# Design review: a helical minibinder against a bacterial FlgN family protein

A tyrosine stands out in the site on this bacterial FlgN family protein, presenting its ring and hydroxyl on a helix lined with isoleucine, methionine and leucine. The binder is an 86-residue minibinder. Every structure and binding outcome here comes from computation, not from experiment.

Target sequence: MIKNITDEMSSLVIKMKDLINSDIEDIKAARHEKLLDRNDDKQKYMDRIIELRKNLNDELVNKMQEGVDINTYRDDVDTLEQQLQELHILNAKLASIVLPIQQMYKDIVEELTSQSGGNIVEIKV

Starting design: NNNGVKKLVKAFQKLLAAAAKEIEKQDSSEAREKVVDKVLKKAKKFGKKLAKKEGFKLSEEFFEKLRSVLEILKELADEKAEEEAN

The two are predicted to dock like this:
Amino acid sequence: MIKNITDEMSSLVIKMKDLINSDIEDIKAARHEKLLDRNDDKQKYMDRIIELRKNLNDELVNKMQEGVDINTYRDDVDTLEQQLQELHILNAKLASIVLPIQQMYKDIVEELTSQSGGNIVEIKV
Amino acid sequence: NNNGVKKLVKAFQKLLAAAAKEIEKQDSSEAREKVVDKVLKKAKKFGKKLAKKEGFKLSEEFFEKLRSVLEILKELADEKAEEEAN
């Protein structure tokens, strides 16, 4: 039970890292339109990780109540916690890259759309 | 109008792709920053021509944000070079 939960969570973390690294490669190649393509998969994997974390905590509590020494799971849990922290850092890095780029494109669309009502930007001509 | 906006966005996407490749070719952080400067100068000249052709004007604020994106691309290349050196 606990090993099945930690194995599935580790698999999802690897899949999430692959998606995030693919997003970073698309940014390096200026394929910014592809970033939205992976958002549904990323949300699905994140939702499952959150659910499994709750299940892991519940199962660890059950094992403690049964008198099992939960230190037998220590290495698996520590490895998973390290993987989750690495995923969090990688996702934060992606967000710090993506948000300025998305804001730049949003601003150009808004700026150009508003010009039908007058001049609000200057370009030397 | 919507078609002109799409053309401008695509043009800047292509410029960023070319910039990212040129930045990665450089062998120092200083050289990568010089590419950022050159690309921004080219972007201002090119952007004025394309925007005028499509009936738009681009603000200095837009070019400041474009520089911020170019600096992100430079930082990514700096990090990759530092990791390979270690």

At the start, binder helix 1 runs along target L112, I108 and Y105 and reaches K28. Binder helix 3 covers target I97, P100, I101 and M104 and forms salt bridges with D107 and K93. The loop before helix 3 meets the target around L112 and Q115.

## Outside the contact face

The first design carries A51E, in helix 2, where the alanine has no stable contact with the target. Predicted affinity is higher, and this becomes the reference, the best design so far and the base for further substitutions. The glutamate makes no stable contact either, but the pose shifts: binder L8 moves from target L112 to I108, binder Q13 moves from target Y105 to A30 and H32, and a backbone hydrogen bond to target Q115 disappears. The benefit appears to be indirect.

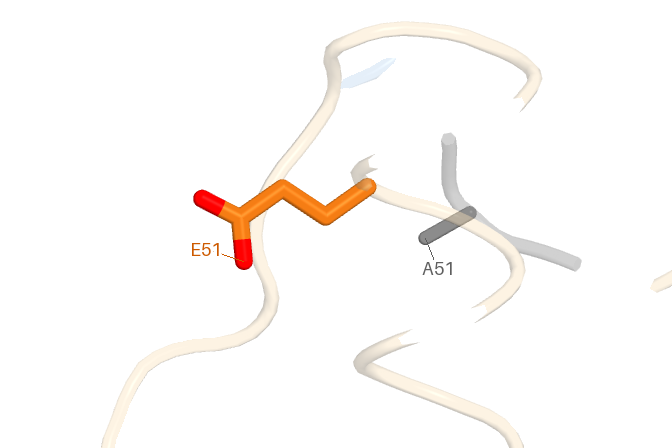
A51E, with the old side chain in gray overlaid on the new in orange; target residues, blue in close-ups, are too distant to appear. Each close-up shows one of several predicted models, with close polar atoms joined by dashes; the text counts only contacts that most of the models share.

K80E reverses the charge of a helix 3 lysine that has no lasting target contact. The substitution is computed to be unfavorable and is dropped. No reliable pose emerges, so contacts cannot explain the loss.

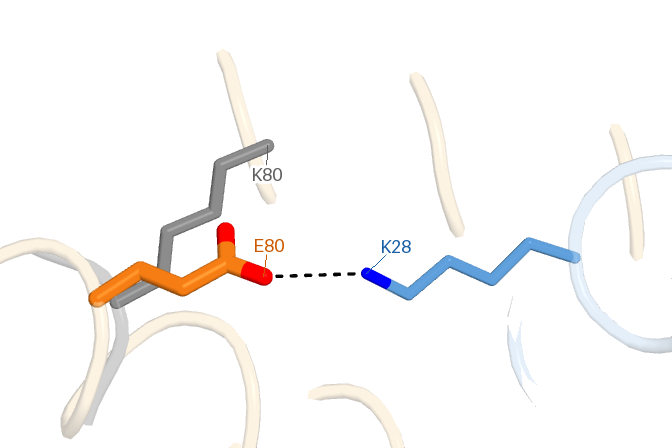
K80E, shown with target K28.

## The hydrophobic core and its edges

L16F enlarges a helix 1 leucine that rests against target I101. Predicted affinity is much higher, and the design becomes the reference. The ring keeps I101 and adds target I27 and H32, while binder E24 reaches target K28; binder Q13 loses target H32, and binder A17 loses target A30. The phenylalanine probably fills a space between two target helices that leucine cannot span.

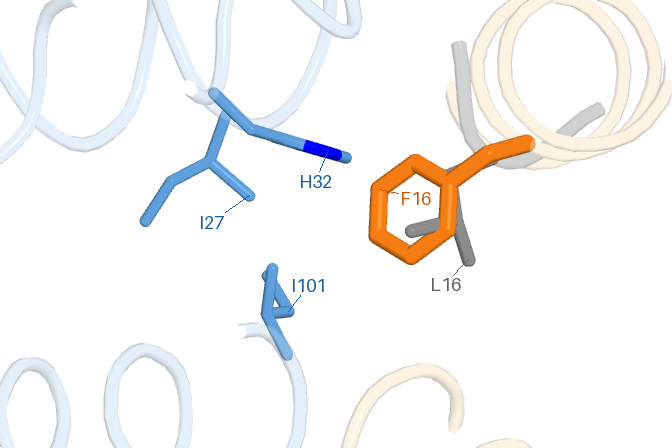
L16F among target I27, H32 and I101.

S68I replaces a helix 3 serine that grazes target P100. Predicted affinity is about the same, and the reference stands. The isoleucine only brushes target S96 and P100, so it probably buries little of its added surface.

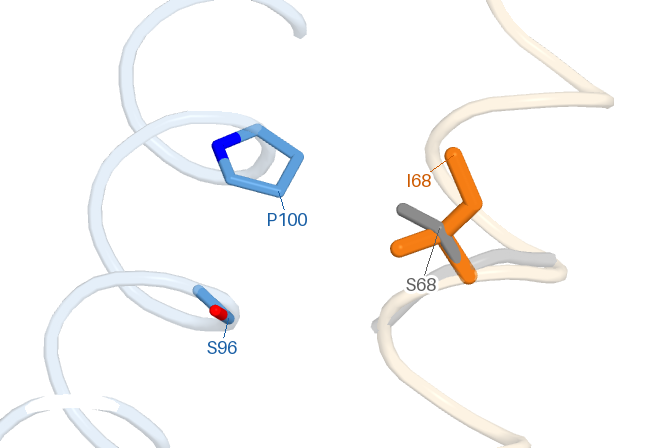
S68I beside target S96 and P100.

L66M alters a helix 3 leucine lying against target M104. Predicted affinity is lower. The binder adopts another pose, in which the methionine has no stable target contact. A branched leucine may hold this spot better than a flexible chain does.

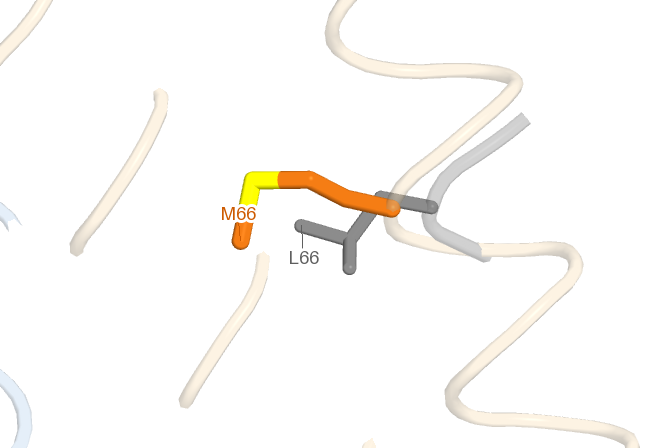
L66M, with the old binder overlaid on the new pose.

F62V shrinks the helix 3 residue that covers target M104 and I108. It is computed to be strongly unfavorable. Valine retains only I108, and in the shifted pose binder F12 loses target M104 and Y105. New hydrogen bonds from binder K57 and S59 to target Q115 and E111 apparently cannot make up for the lost packing.

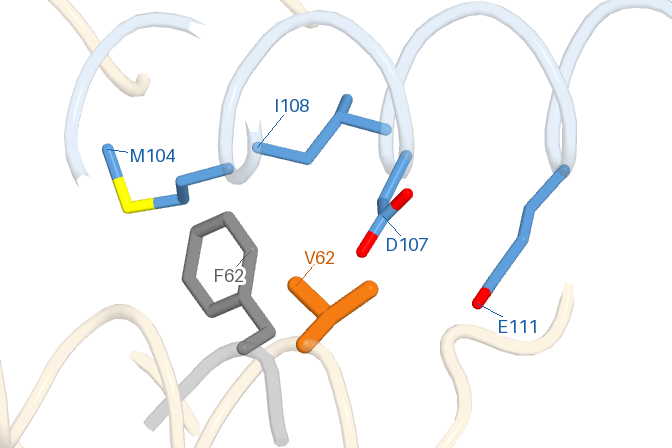
F62V with target M104, D107, I108 and E111.

G4Y puts a ring early in helix 1, where glycine lightly contacts target L112. Predicted affinity is much lower. The tyrosine settles on target A95 and L99 and the pose shifts, separating binder F12 from target M104 and binder Q13 from target A30 and Y105. Its bulk seems to displace the helix.

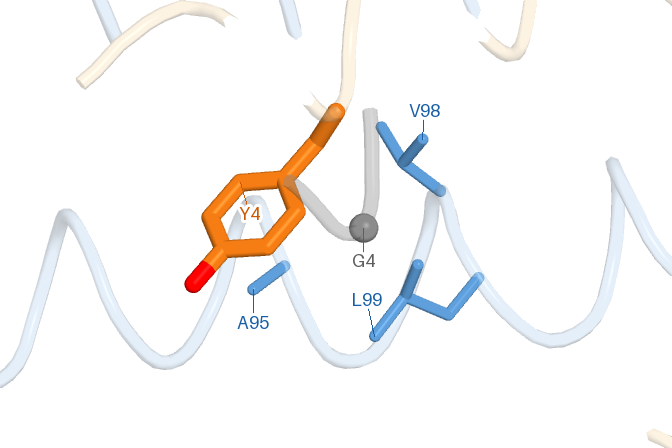
G4Y with target A95, V98 and L99, the old binder overlaid on the new pose.

V69I adds one carbon to a helix 3 valine nestled among target I97, P100 and I101. The substitution is computed to be unfavorable. The binder sits differently and the isoleucine finds no lasting partner, which suggests that the original recess has little spare room.

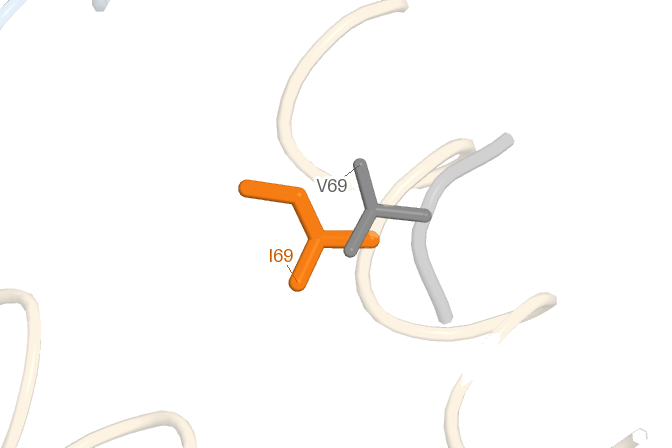
V69I, with the old binder overlaid on the new pose.

One turn along, L73Y replaces a leucine that skims target I27, K28 and I97. Predicted affinity is far lower. The pose changes and leaves the tyrosine without stable contact; it may be too large or too polar for this spot.

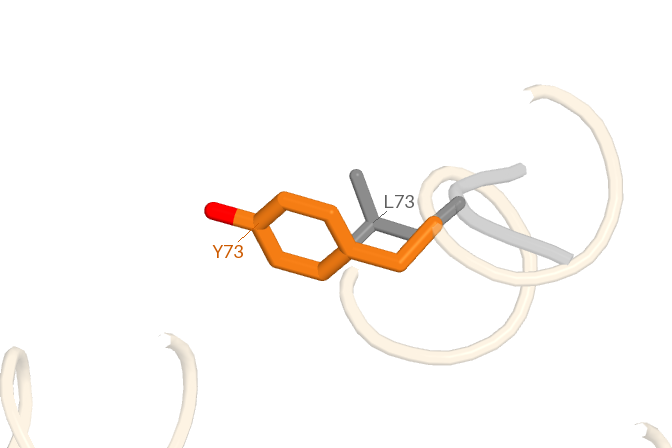
L73Y, with the old binder overlaid on the new pose.

## Helices 1 and 2 and the loop

E51A restores the original alanine in helix 2, removing a glutamate that has no stable target contact. The reversal is computed to be strongly unfavorable. Alanine makes no such contact either, yet the pose changes. E51 therefore still matters with F16 present, perhaps through the binder's own fold or charge, though the contacts do not show how.

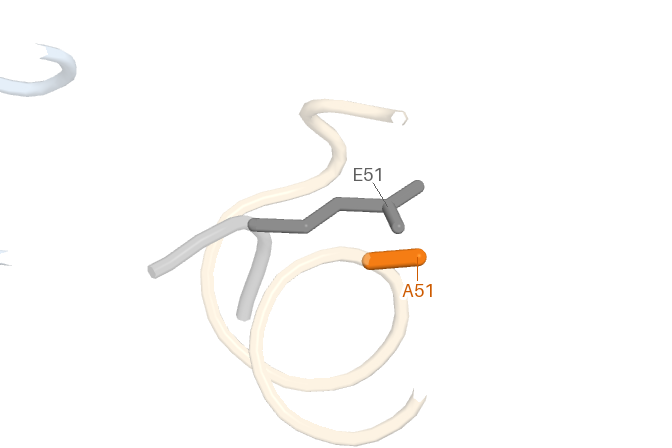
E51A, with the old binder overlaid on the new pose.

F12Q puts an amide in place of the helix 1 ring that lies across target M104, Y105 and I108. Predicted affinity is lower. In a different pose, the glutamine contacts target H32 and hydrogen bonds to Y105, probably a poor exchange for covering a hydrophobic patch.

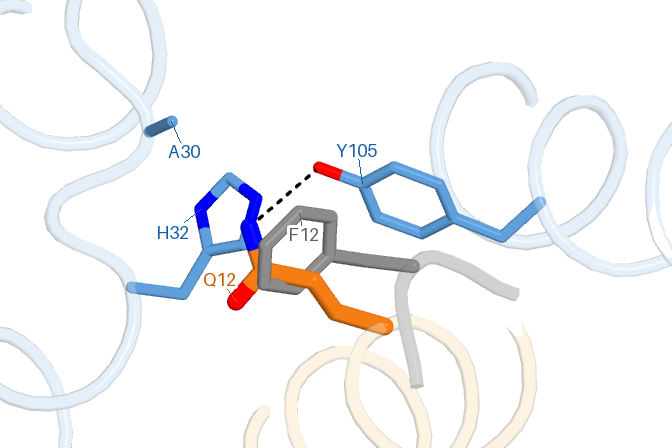
F12Q with target A30, H32 and Y105, the old binder overlaid on the new pose.

A20E introduces an acid where a helix 1 alanine leans on target K28. The design is computed to be unfavorable. The binder moves, and the glutamate forms no salt bridge or other stable contact. This position may face the hydrocarbon stem of the lysine more than its charged tip.

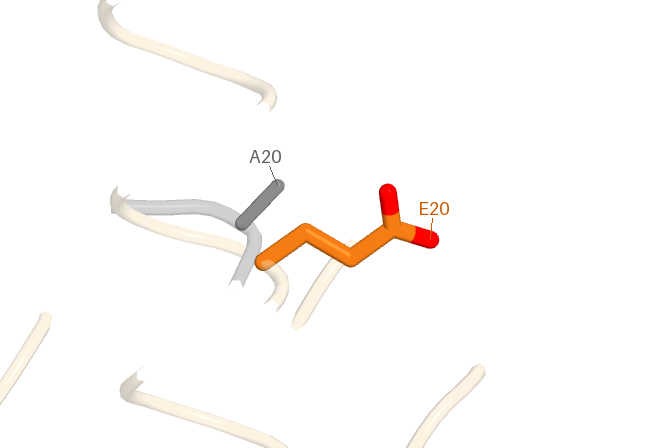
A20E, with the old binder overlaid on the new pose.

In the loop, F56K replaces a ring resting on target E111 and L112. Predicted affinity is essentially unchanged, and the substitution is not kept. The lysine holds E111 and hydrogen bonds to target S114, while binder Q13 gains packing against target Y105. This edge of the site seems not to need an aromatic residue.

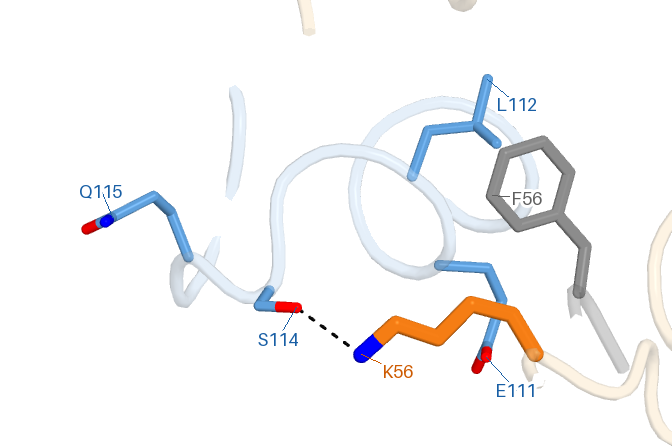
F56K with target E111, L112, S114 and Q115.

A20T returns to the alanine against target K28. Predicted affinity is much lower. The threonine has no lasting contact in the altered pose. As with glutamate, a polar group may be poorly accommodated here.

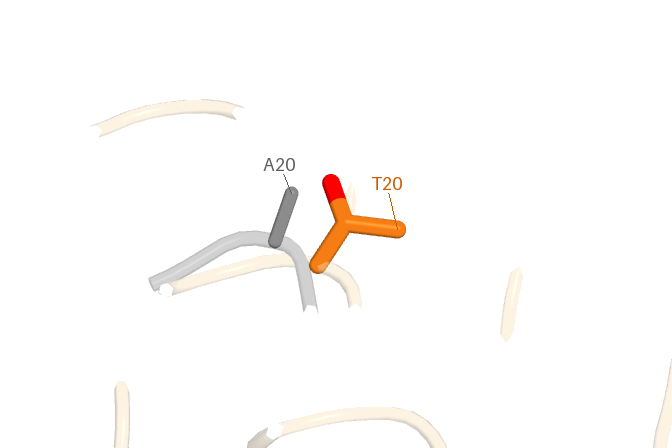
A20T, with the old binder overlaid on the new pose.

V5G removes the helix 1 side chain that covers target L112. It is computed to be highly unfavorable. The binder relocates, and the glycine merely grazes target H32, L35 and L36. Lost packing and a more flexible helix could both contribute.

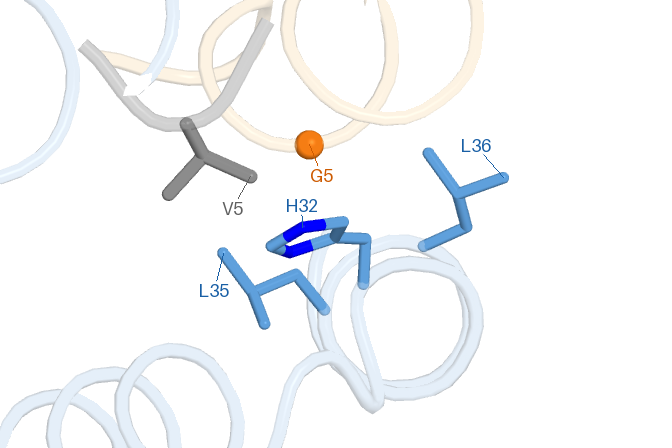
V5G with target H32, L35 and L36, the old binder overlaid on the new pose.

F12Y adds a hydroxyl to the ring over target M104, Y105 and I108. Predicted affinity is lower. Like the glutamine, the tyrosine ends up against target H32 and Y105 in a changed pose. Together, the two results suggest that this patch prefers an entirely nonpolar side chain.

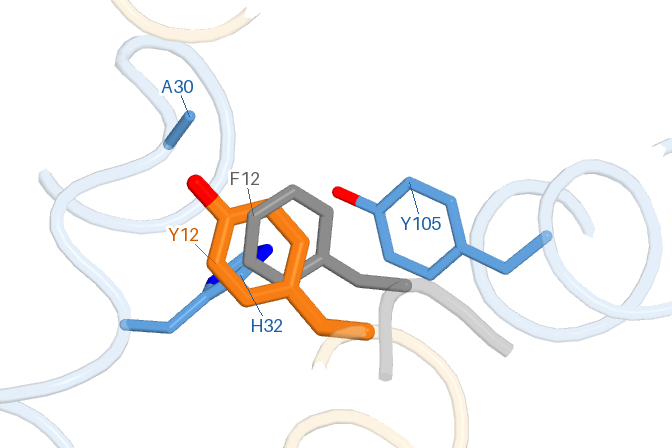
F12Y with target A30, H32 and Y105, the old binder overlaid on the new pose.

## Across both contact helices

L8M+K57Y+S68Q changes a leucine against target I108 and L112, a loop lysine whose backbone hydrogen bonds to target E111, and the serine near target P100. The combination is computed to be roughly neutral, so the reference still carries only A51E+L16F. Binder M8 keeps I108 alone, Y57 preserves the backbone bond, and Q68 hydrogen bonds to the backbone of target S96. Binder F56 also gains target I108. The individual effects may be small or may cancel.

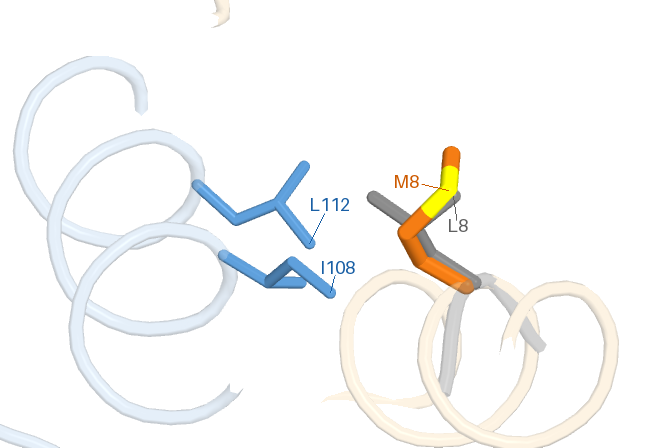
L8M with target I108 and L112.

A20V+F56R+I72V changes the alanine on target K28, the loop ring on target E111 and L112, and a helix 3 isoleucine on target K93, S96 and I97. Predicted affinity is higher, and all three pass into the reference. Binder V20 keeps K28, R56 brushes target L112 and S116, and V72 retains I97. Binder L73 now sits firmly against target I27, and binder F16 trades target I101 for A30.

No single substitution can be credited. Valine is close to threonine in shape, so its acceptance fits the idea that polarity is the difficulty at position 20, although its two companions cloud the comparison.

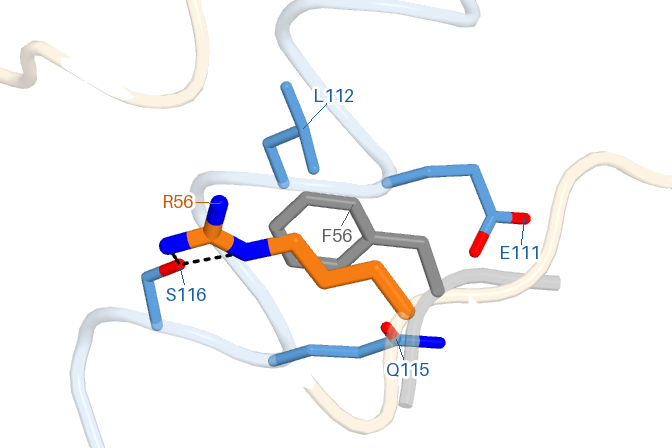
F56R with target E111, L112, Q115 and S116.

L73N puts an amide in place of the leucine that now contacts target I27 and I97. Predicted affinity is far lower, and the reference stands. No pose is predicted with confidence. Taken with L73Y, the result suggests that the position needs an aliphatic side chain.

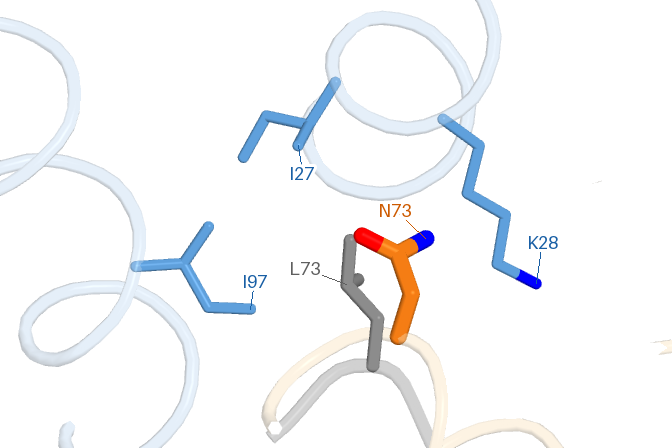
L73N overlaid on the earlier pose, with target I27, K28 and I97.

## The interface as a whole

The best design is A51E+L16F+A20V+F56R+I72V. Its predicted affinity is much higher than that of the starting design, and its interface is modelled with confidence.

Final design: NNNGVKKLVKAFQKLFAAAVKEIEKQDSSEAREKVVDKVLKKAKKFGKKLEKKEGRKLSEEFFEKLRSVLEVLKELADEKAEEEAN

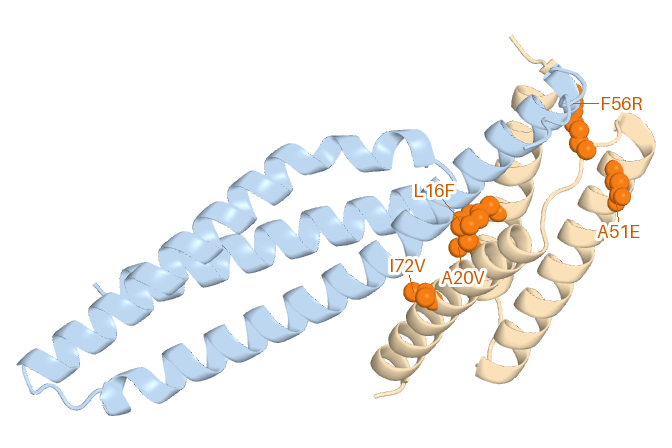
The final complex, with the target in pale blue, the binder in pale orange and the substituted side chains as orange spheres.

The predictions favor a continuous nonpolar face across two binder helices. On helix 1, that means V5 against target L112, phenylalanine at 12 over target M104, Y105 and I108, phenylalanine at 16 against target I27, A30 and H32, and a small nonpolar residue at 20 beside target K28. On helix 3, it means F62 and L66 over target M104, a compact valine at 69 among target I97, P100 and I101, and leucine at 73 against target I27 and I97.

Polar contacts border this face in the model, though none is tested by substitution. Binder Q13 hydrogen bonds to target Y105, and binder E24, K65 and E79 form salt bridges with target K28, D107 and K93, respectively. Binder positions 56 and 68 appear to tolerate varied chemistry, while E51 and K80 are favored over the alternatives tried despite lacking stable target contacts.

The predictions disfavor polar groups at binder positions 12, 20 and 73, added bulk at 4 and 69, methionine at 66, and smaller side chains at 5 and 62. They also argue against giving up core packing in exchange for new hydrogen bonds.